Engineer: The target is a NUDIX domain-containing protein from Chengkuizengella, possibly a single domain of it: MDKFEKIFGEKKTDQTYTDRPSVYAIIFNETKDQIMIVQSLKTGNYFLPGGGMEDKETKEQCLHREALEELGCKIEIGKYIGSAGNYFYSPTYDTYYFMIGYFYFARIIEKVQESTEPGETYGWMQTSEAMKDLIHAHHKWALEKAWEDQNGNDCFT

The starting design is a 67-residue minibinder: QEEDFPDEADIMELKKLLSKGEMVPGRLIKAMREKGIDVSIEMLRNKESFKEFLALARKYFEEKKNA

Where does it sit?

Analyst: It lies against the target's strands around Gln39 and Glu120 to Met125, reaching the loops around Leu41 and Ser115 and the helical Glu129. The binder uses mainly three helices and the loop joining the first two. Every structure and every effect on binding here is computed rather than measured.

Engineer: What does Glu2→Thr/Glu22→Phe do to the binder?

Analyst: Predicted affinity falls. Glu2 only grazes the target's Lys42, but Glu22, in the connecting loop, hydrogen-bonds to the target's Trp124 through both backbone and side chain. Phenylalanine cannot make the side-chain bond, which may matter, though the variant has no reliable pose to check.

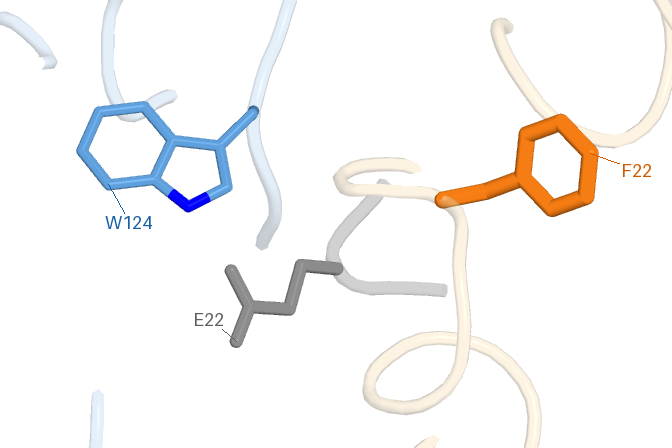
Glu22→Phe overlaid on the earlier pose near the target's Trp124, with the old side chain gray, the new one orange and target residues blue. Each close-up shows one of several predicted models, with close polar atoms joined by dashes; the text follows the consensus of the predictions, so the two can differ.

Engineer: The next round is Phe5→His/Leu44→Lys.

Analyst: Computed binding goes down sharply, and the placement becomes uncertain. Phe5, in the opening loop, rests on the target's Gly119, and Leu44, in the third helix, on its Leu41. Both swaps make a greasy contact more polar, a plausible cost.

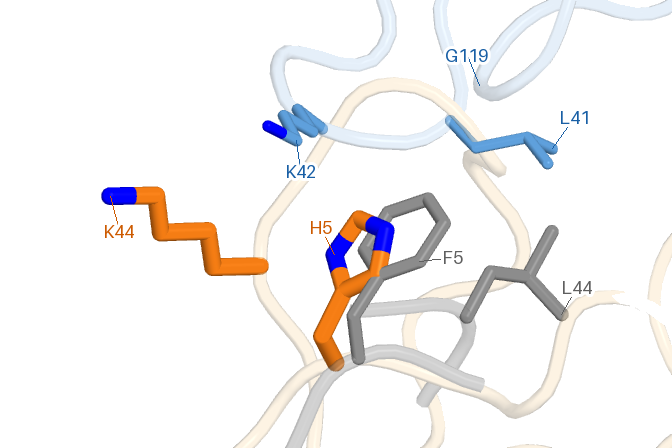
Phe5→His/Leu44→Lys overlaid on the earlier pose, with the target's Leu41, Lys42 and Gly119.

Engineer: And Glu22→Asp/Met23→Glu?

Analyst: That is expected to be a much weaker binder, with no dependable pose. Aspartate keeps the charge but may not reach the target's Trp124. The other swap adds a second acid where Met23 brushes the target's Tyr122 to Trp124. Either could be responsible.

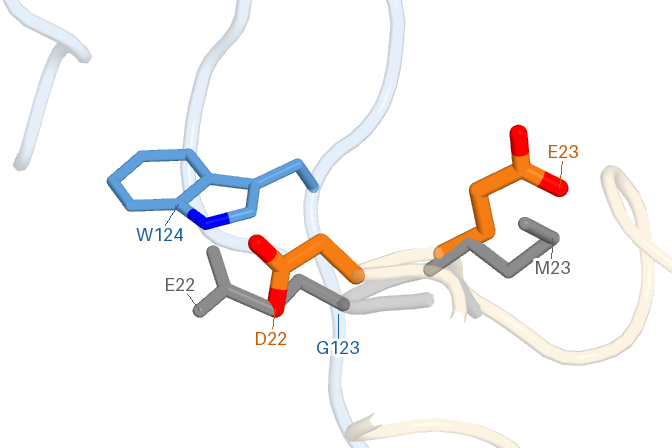
Glu22→Asp/Met23→Glu beside the target's Gly123 and Trp124.

Engineer: What about Glu22→Met/Gly26→Leu?

Analyst: The modelled interface deteriorates badly. Gly26, in the second helix, hydrogen-bonds through its backbone to the target's Gln39, and leucine may crowd that close approach. Methionine also lacks Glu22's carboxylate. With the pose unresolved, both explanations are inferences.

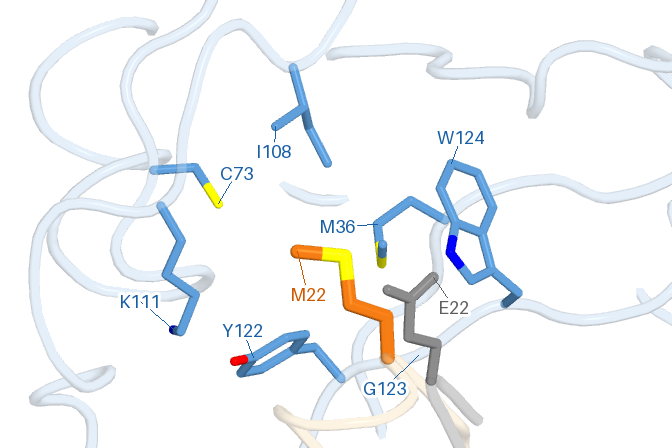
Glu22→Met with the target's Tyr122, Gly123 and Trp124.

Engineer: How does Met12→Gly/Val24→Thr fare?

Analyst: It comes out far behind in the prediction, without a settled position. Glycine removes Met12's contact with the target's Glu114 and may loosen the first helix. Threonine puts a hydroxyl where the loop's Val24 nestles against the target's Ile37, Gln39, Tyr46, Tyr122 and Gly123, a largely nonpolar patch.

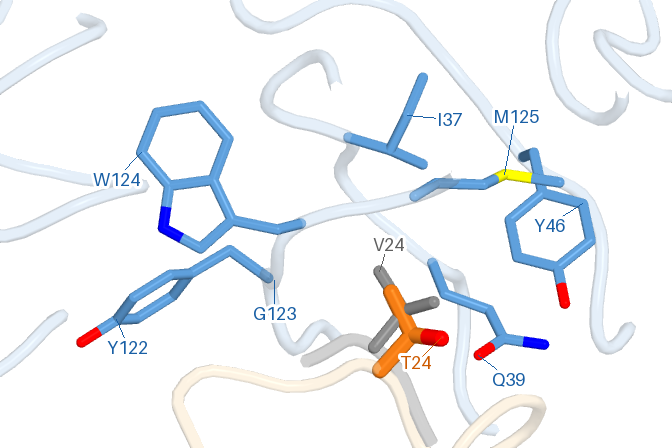
Val24→Thr among the target's Ile37, Gln39, Tyr46, Tyr122 and Gly123.

Engineer: Then Ile11→Val/Leu14→Val, both in the first helix?

Analyst: Computed binding goes down, and no trustworthy pose emerges. Ile11 leans on the target's Leu41, while Leu14 just skims it. Valines probably cover that leucine less well, and they suit a helix less than leucine does.

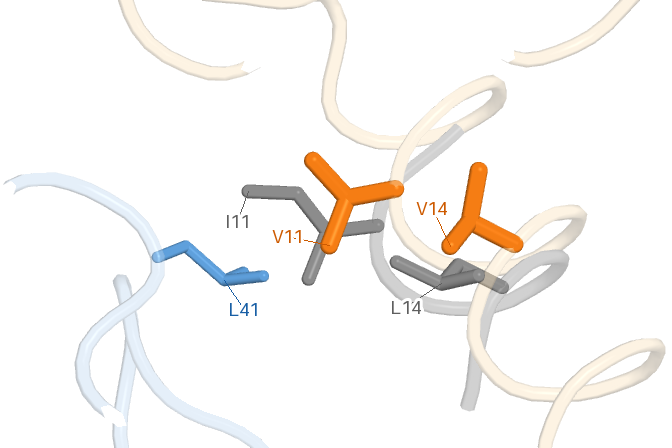
Ile11→Val/Leu14→Val near the target's Leu41.

Engineer: What happens with Glu22→Pro/Arg27→Ser?

Analyst: Predicted affinity falls steeply. Both original residues hydrogen-bond to the target's Trp124, with Arg27 reaching its backbone from the second helix. Proline has no amide hydrogen to donate and serine is short, so both links may suffer, though the variant's placement is unclear.

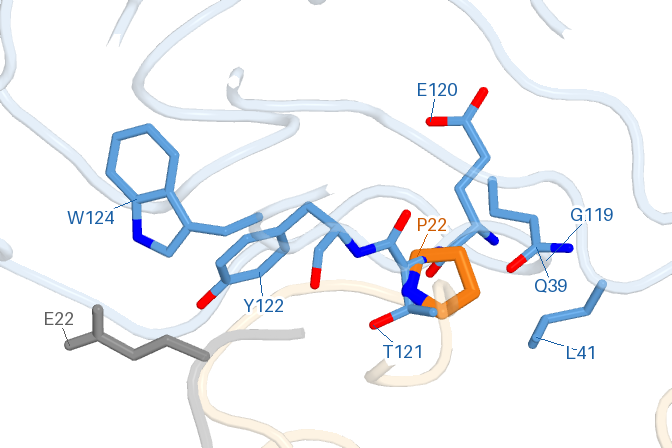
Glu22→Pro overlaid on the earlier pose, with the target's Thr121, Tyr122 and Trp124.

Engineer: And Glu22→Leu/Lys30→Leu?

Analyst: This variant is expected to be a far weaker binder, and its pose is unreliable. Leucines can supply neither Glu22's side-chain bond to the target's Trp124 nor the salt bridge from Lys30, in the second helix, to the target's Glu129.

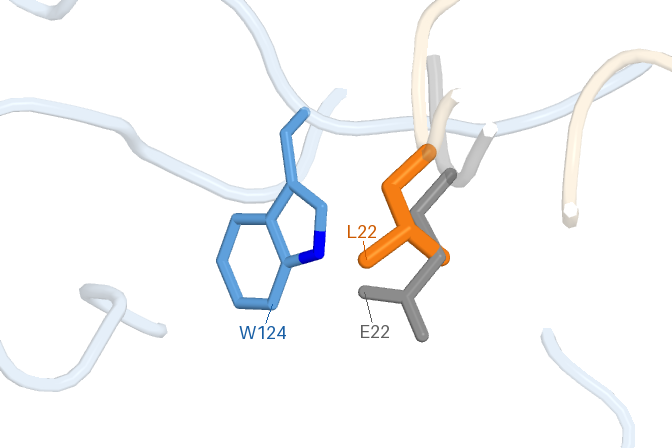
Glu22→Leu beside the target's Trp124.

Engineer: What follows from Lys15→Ala/Leu18→Lys?

Analyst: The modelled interface deteriorates severely, leaving no credible pose. From the first helix, Lys15 hydrogen-bonds to the target's Ser115 and the backbone of its Glu117 and Glu120, which alanine's side chain cannot do. Lysine at 18 also brings charge to where leucine lies against the target's Thr121.

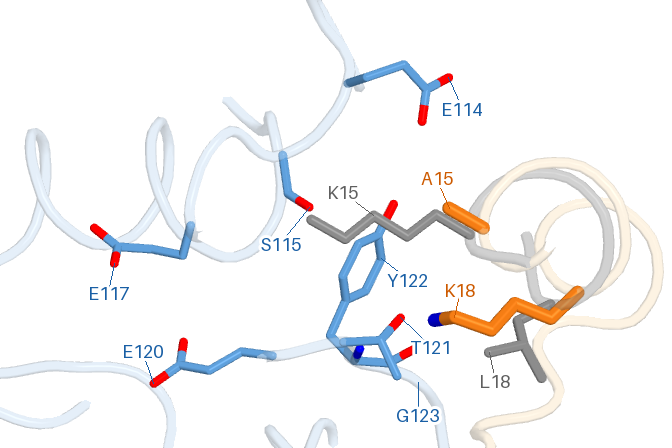
Lys15→Ala/Leu18→Lys overlaid on the earlier pose, with the target's Ser115, Glu117, Glu120 and Thr121.

Engineer: How about Lys15→Arg/Val24→Pro?

Analyst: Predicted affinity rises, and this becomes the template. Arg15 bonds to the target's backbone at Ser115, Glu117 and Glu120; its broad guanidinium is well suited to a cluster of carbonyls. Pro24 keeps only the target's Tyr46 and Gly123 as close partners, but may stiffen the loop. The binder's Arg27 also trades the target's Trp124 backbone for a salt bridge with its Glu129. Neither swap can take sole credit.

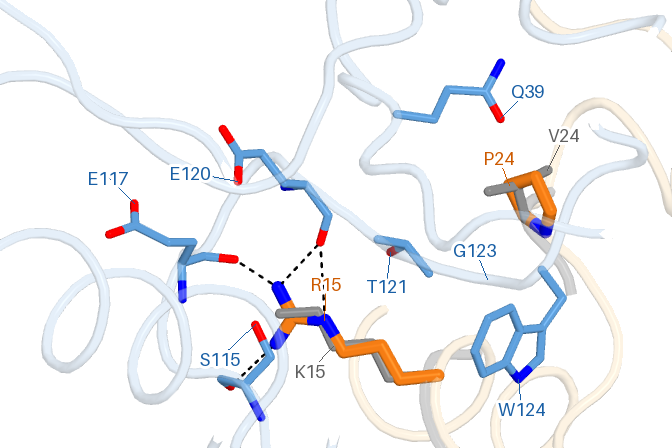
Lys15→Arg/Val24→Pro with the target's Gln39, Ser115, Glu117, Glu120 and Gly123.

Engineer: On that template, what does Pro25→Val/Arg27→Val do?

Analyst: It comes out far ahead in the prediction and is the new template. Pro25 merely rests on the target's Gln39 and Thr121, whereas Val25 hydrogen-bonds to both through its backbone and touches the target's Leu41. Freeing an amide hydrogen at the start of the second helix probably helps. Val27 gives up the salt bridge for nonpolar contact with the target's Met125. In the first helix, Arg15 adds contacts with the target's Ser115 and Pro118, and Leu18 settles on its Thr121, while Ile11 and Met12 lose their contacts.

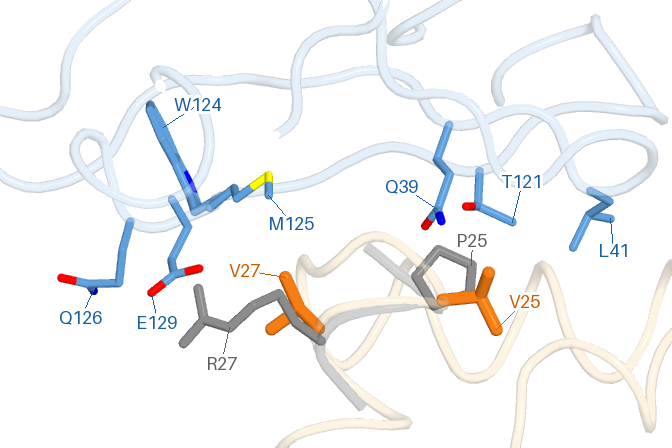
Pro25→Val/Arg27→Val with the target's Gln39, Leu41, Thr121, Met125 and Glu129.

Engineer: And Val25→Leu/Arg45→Tyr?

Analyst: Computed binding drops a long way, and the pose is undetermined. Leucine may be too long for Val25's place among the target's Gln39, Leu41 and Thr121. Tyrosine might equally fail to replace the bond from Arg45, in the third helix, to the target's Lys42 backbone.

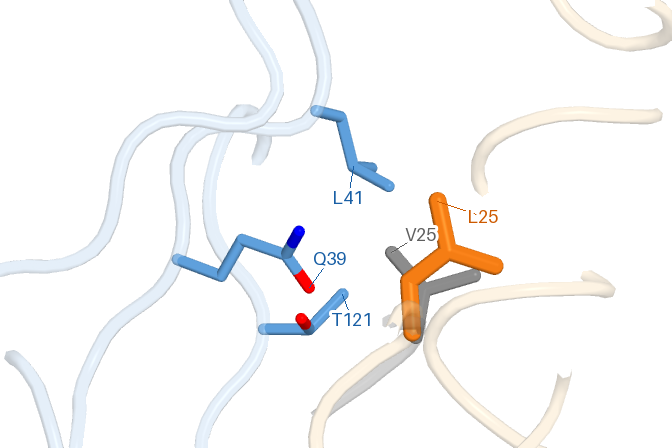
Val25→Leu beside the target's Gln39, Leu41 and Thr121.

Engineer: What does Leu14→Ile/Leu18→Phe bring?

Analyst: A large fall in predicted affinity. Leu14's faint touch on the target's Leu41 and Leu18's packing on its Thr121 both vanish. The binder's Arg15 loses the target's Pro118, and its Ser19 loses a hydrogen bond to the target's Tyr122. The new shapes seem to unseat the first helix, despite added contacts from the binder's Pro24 and Arg45.

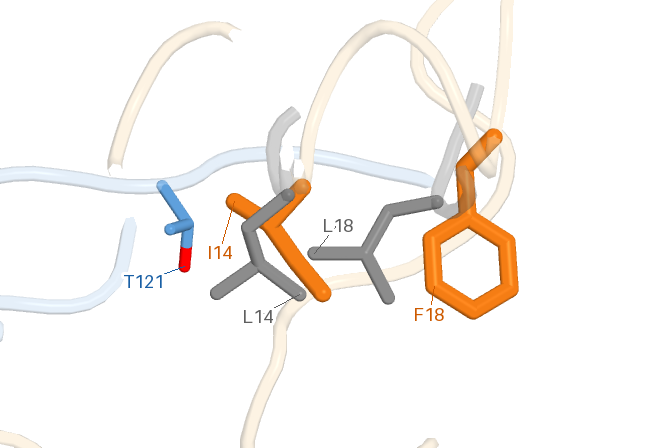
Leu14→Ile/Leu18→Phe near the target's Thr121, with the old binder overlaid on the new pose.

Engineer: Next is Ser19→Ala/Ile41→Gln.

Analyst: The modelled interface improves, so both swaps join the template. In the third helix, Gln41 keeps isoleucine's contact with the target's Gly44, and its amide adds a hydrogen bond to the backbone of the target's Leu41. Ala19 gives up serine's bond to the target's Tyr122 but favors a helix. Either could contribute.

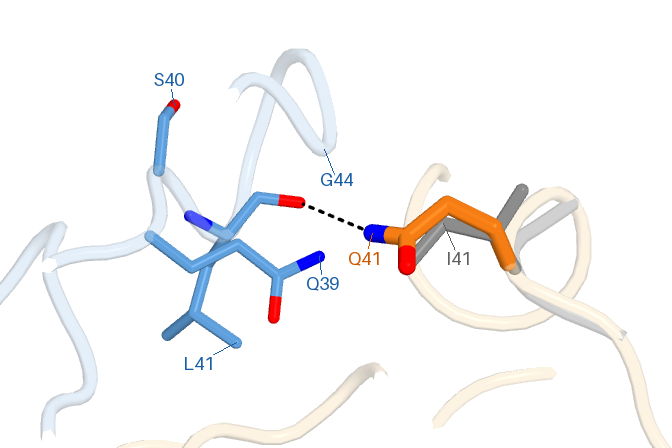
Ile41→Gln with the target's Gln39, Ser40, Leu41 and Gly44.

Engineer: What about Asp7→Glu/Ala19→Gly?

Analyst: Computed binding is essentially unchanged, so the template stays. Neither acid at loop position 7 holds the target, and Ala19 only brushes the target's Tyr122. The binder's Arg15 and Val25 shed some contacts while its Ile11, Lys20 and Pro24 gain others, perhaps balancing out.

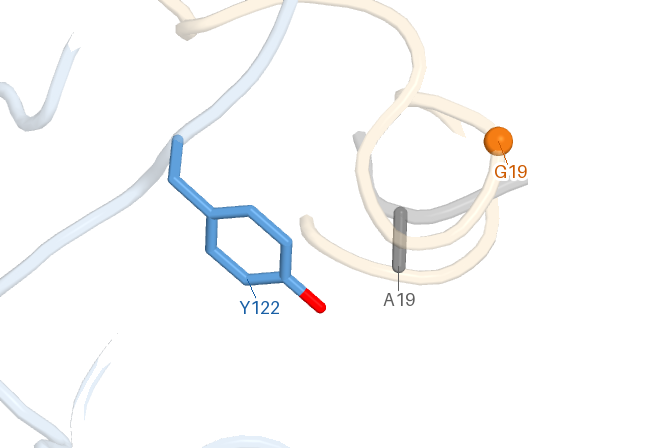
Ala19→Gly near the target's Tyr122.

Engineer: And Glu22→Leu/Leu44→His?

Analyst: It finishes far behind in the prediction. The swapped positions' own contacts don't explain why: Leu22 keeps the backbone bond to the target's Trp124, and His44 grazes its Leu41 just as Leu44 does. The binder's Gln41 does lose both its bond and its packing, so the third helix may shift.

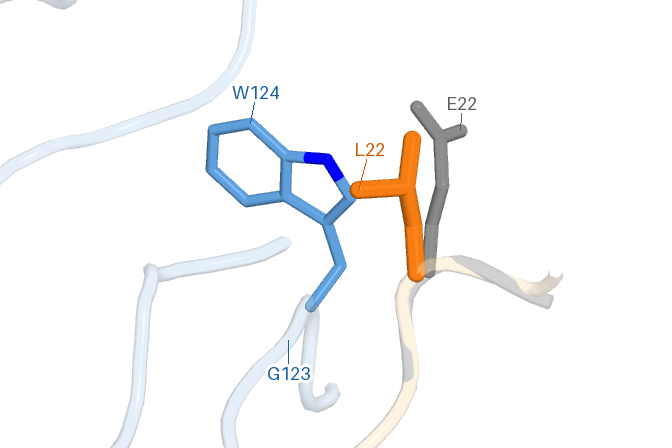
Glu22→Leu beside the target's Gly123 and Trp124.

Engineer: How does Leu17→Met/Ala19→Gly compare?

Analyst: Predicted affinity stays about level, and the template is kept. Position 17, in the first helix, makes no lasting target contact with either residue. Glycine again removes only a light touch on the target's Tyr122, with contacts reshuffling elsewhere. Position 19 appears to need little side chain.

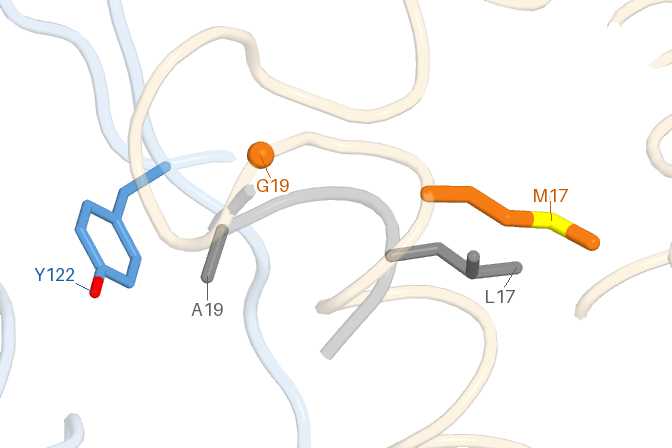
Leu17→Met/Ala19→Gly near the target's Tyr122.

Engineer: What about Leu18→Val/Pro24→Lys?

Analyst: That is expected to be a much weaker binder, with no convincing pose. Valine may fall short of the target's Thr121, and lysine puts a long, charged chain where compact Pro24 fits against the target's Tyr122 and Gly123.

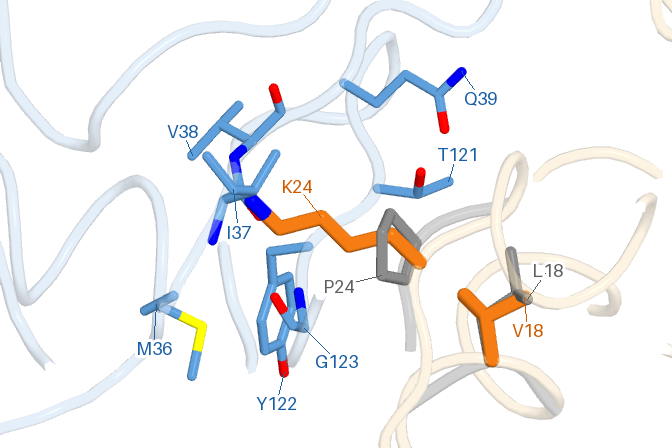
Leu18→Val/Pro24→Lys overlaid on the earlier pose, with the target's Ile37, Gln39, Thr121, Tyr122 and Gly123.

Engineer: Which design is best overall?

Analyst: The template carrying Lys15→Arg/Ser19→Ala/Val24→Pro/Pro25→Val/Arg27→Val/Ile41→Gln, which has a confidently modelled interface and is predicted to bind far better than the start: QEEDFPDEADIMELRKLLAKGEMPVGVLIKAMREKGIDVSQEMLRNKESFKEFLALARKYFEEKKNA

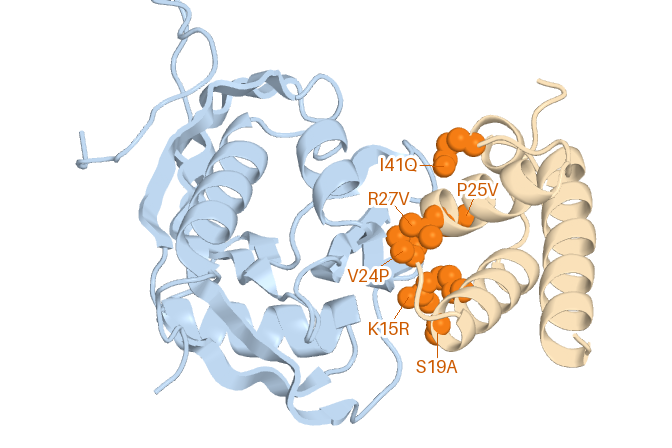
The whole final complex, with the target pale blue, the binder pale orange and side chains that differ from the start as orange spheres.

Engineer: So what does this target want from a binder?

Analyst: The predictions favor hydrogen bonds to its exposed backbone, supported by modest nonpolar side chains. Arginine at binder position 15 serves the target's Ser115 to Glu120 stretch, and glutamine at 41 reaches the target's Leu41 backbone. The binder's own backbone bonds to the target's Trp124 from position 22, and to its Gln39 from Val25 and Gly26, with Val25 also reaching the target's Thr121. Around these, the favored binder residues are leucine at 18, compact proline at 24, valine at 27 against the target's Met125, and lysine at 30 opposite its Glu129. Positions 7, 17 and 19 tolerate the small changes tried.

The predictions argue against extra bulk at 18, 25 or 26, a short side chain at 15, and polar or charged residues at 18, 24 or 44. Every variant replacing Glu22 also falls behind, so keeping it is prudent. Since all swaps come in pairs, each preference for a single position remains an inference.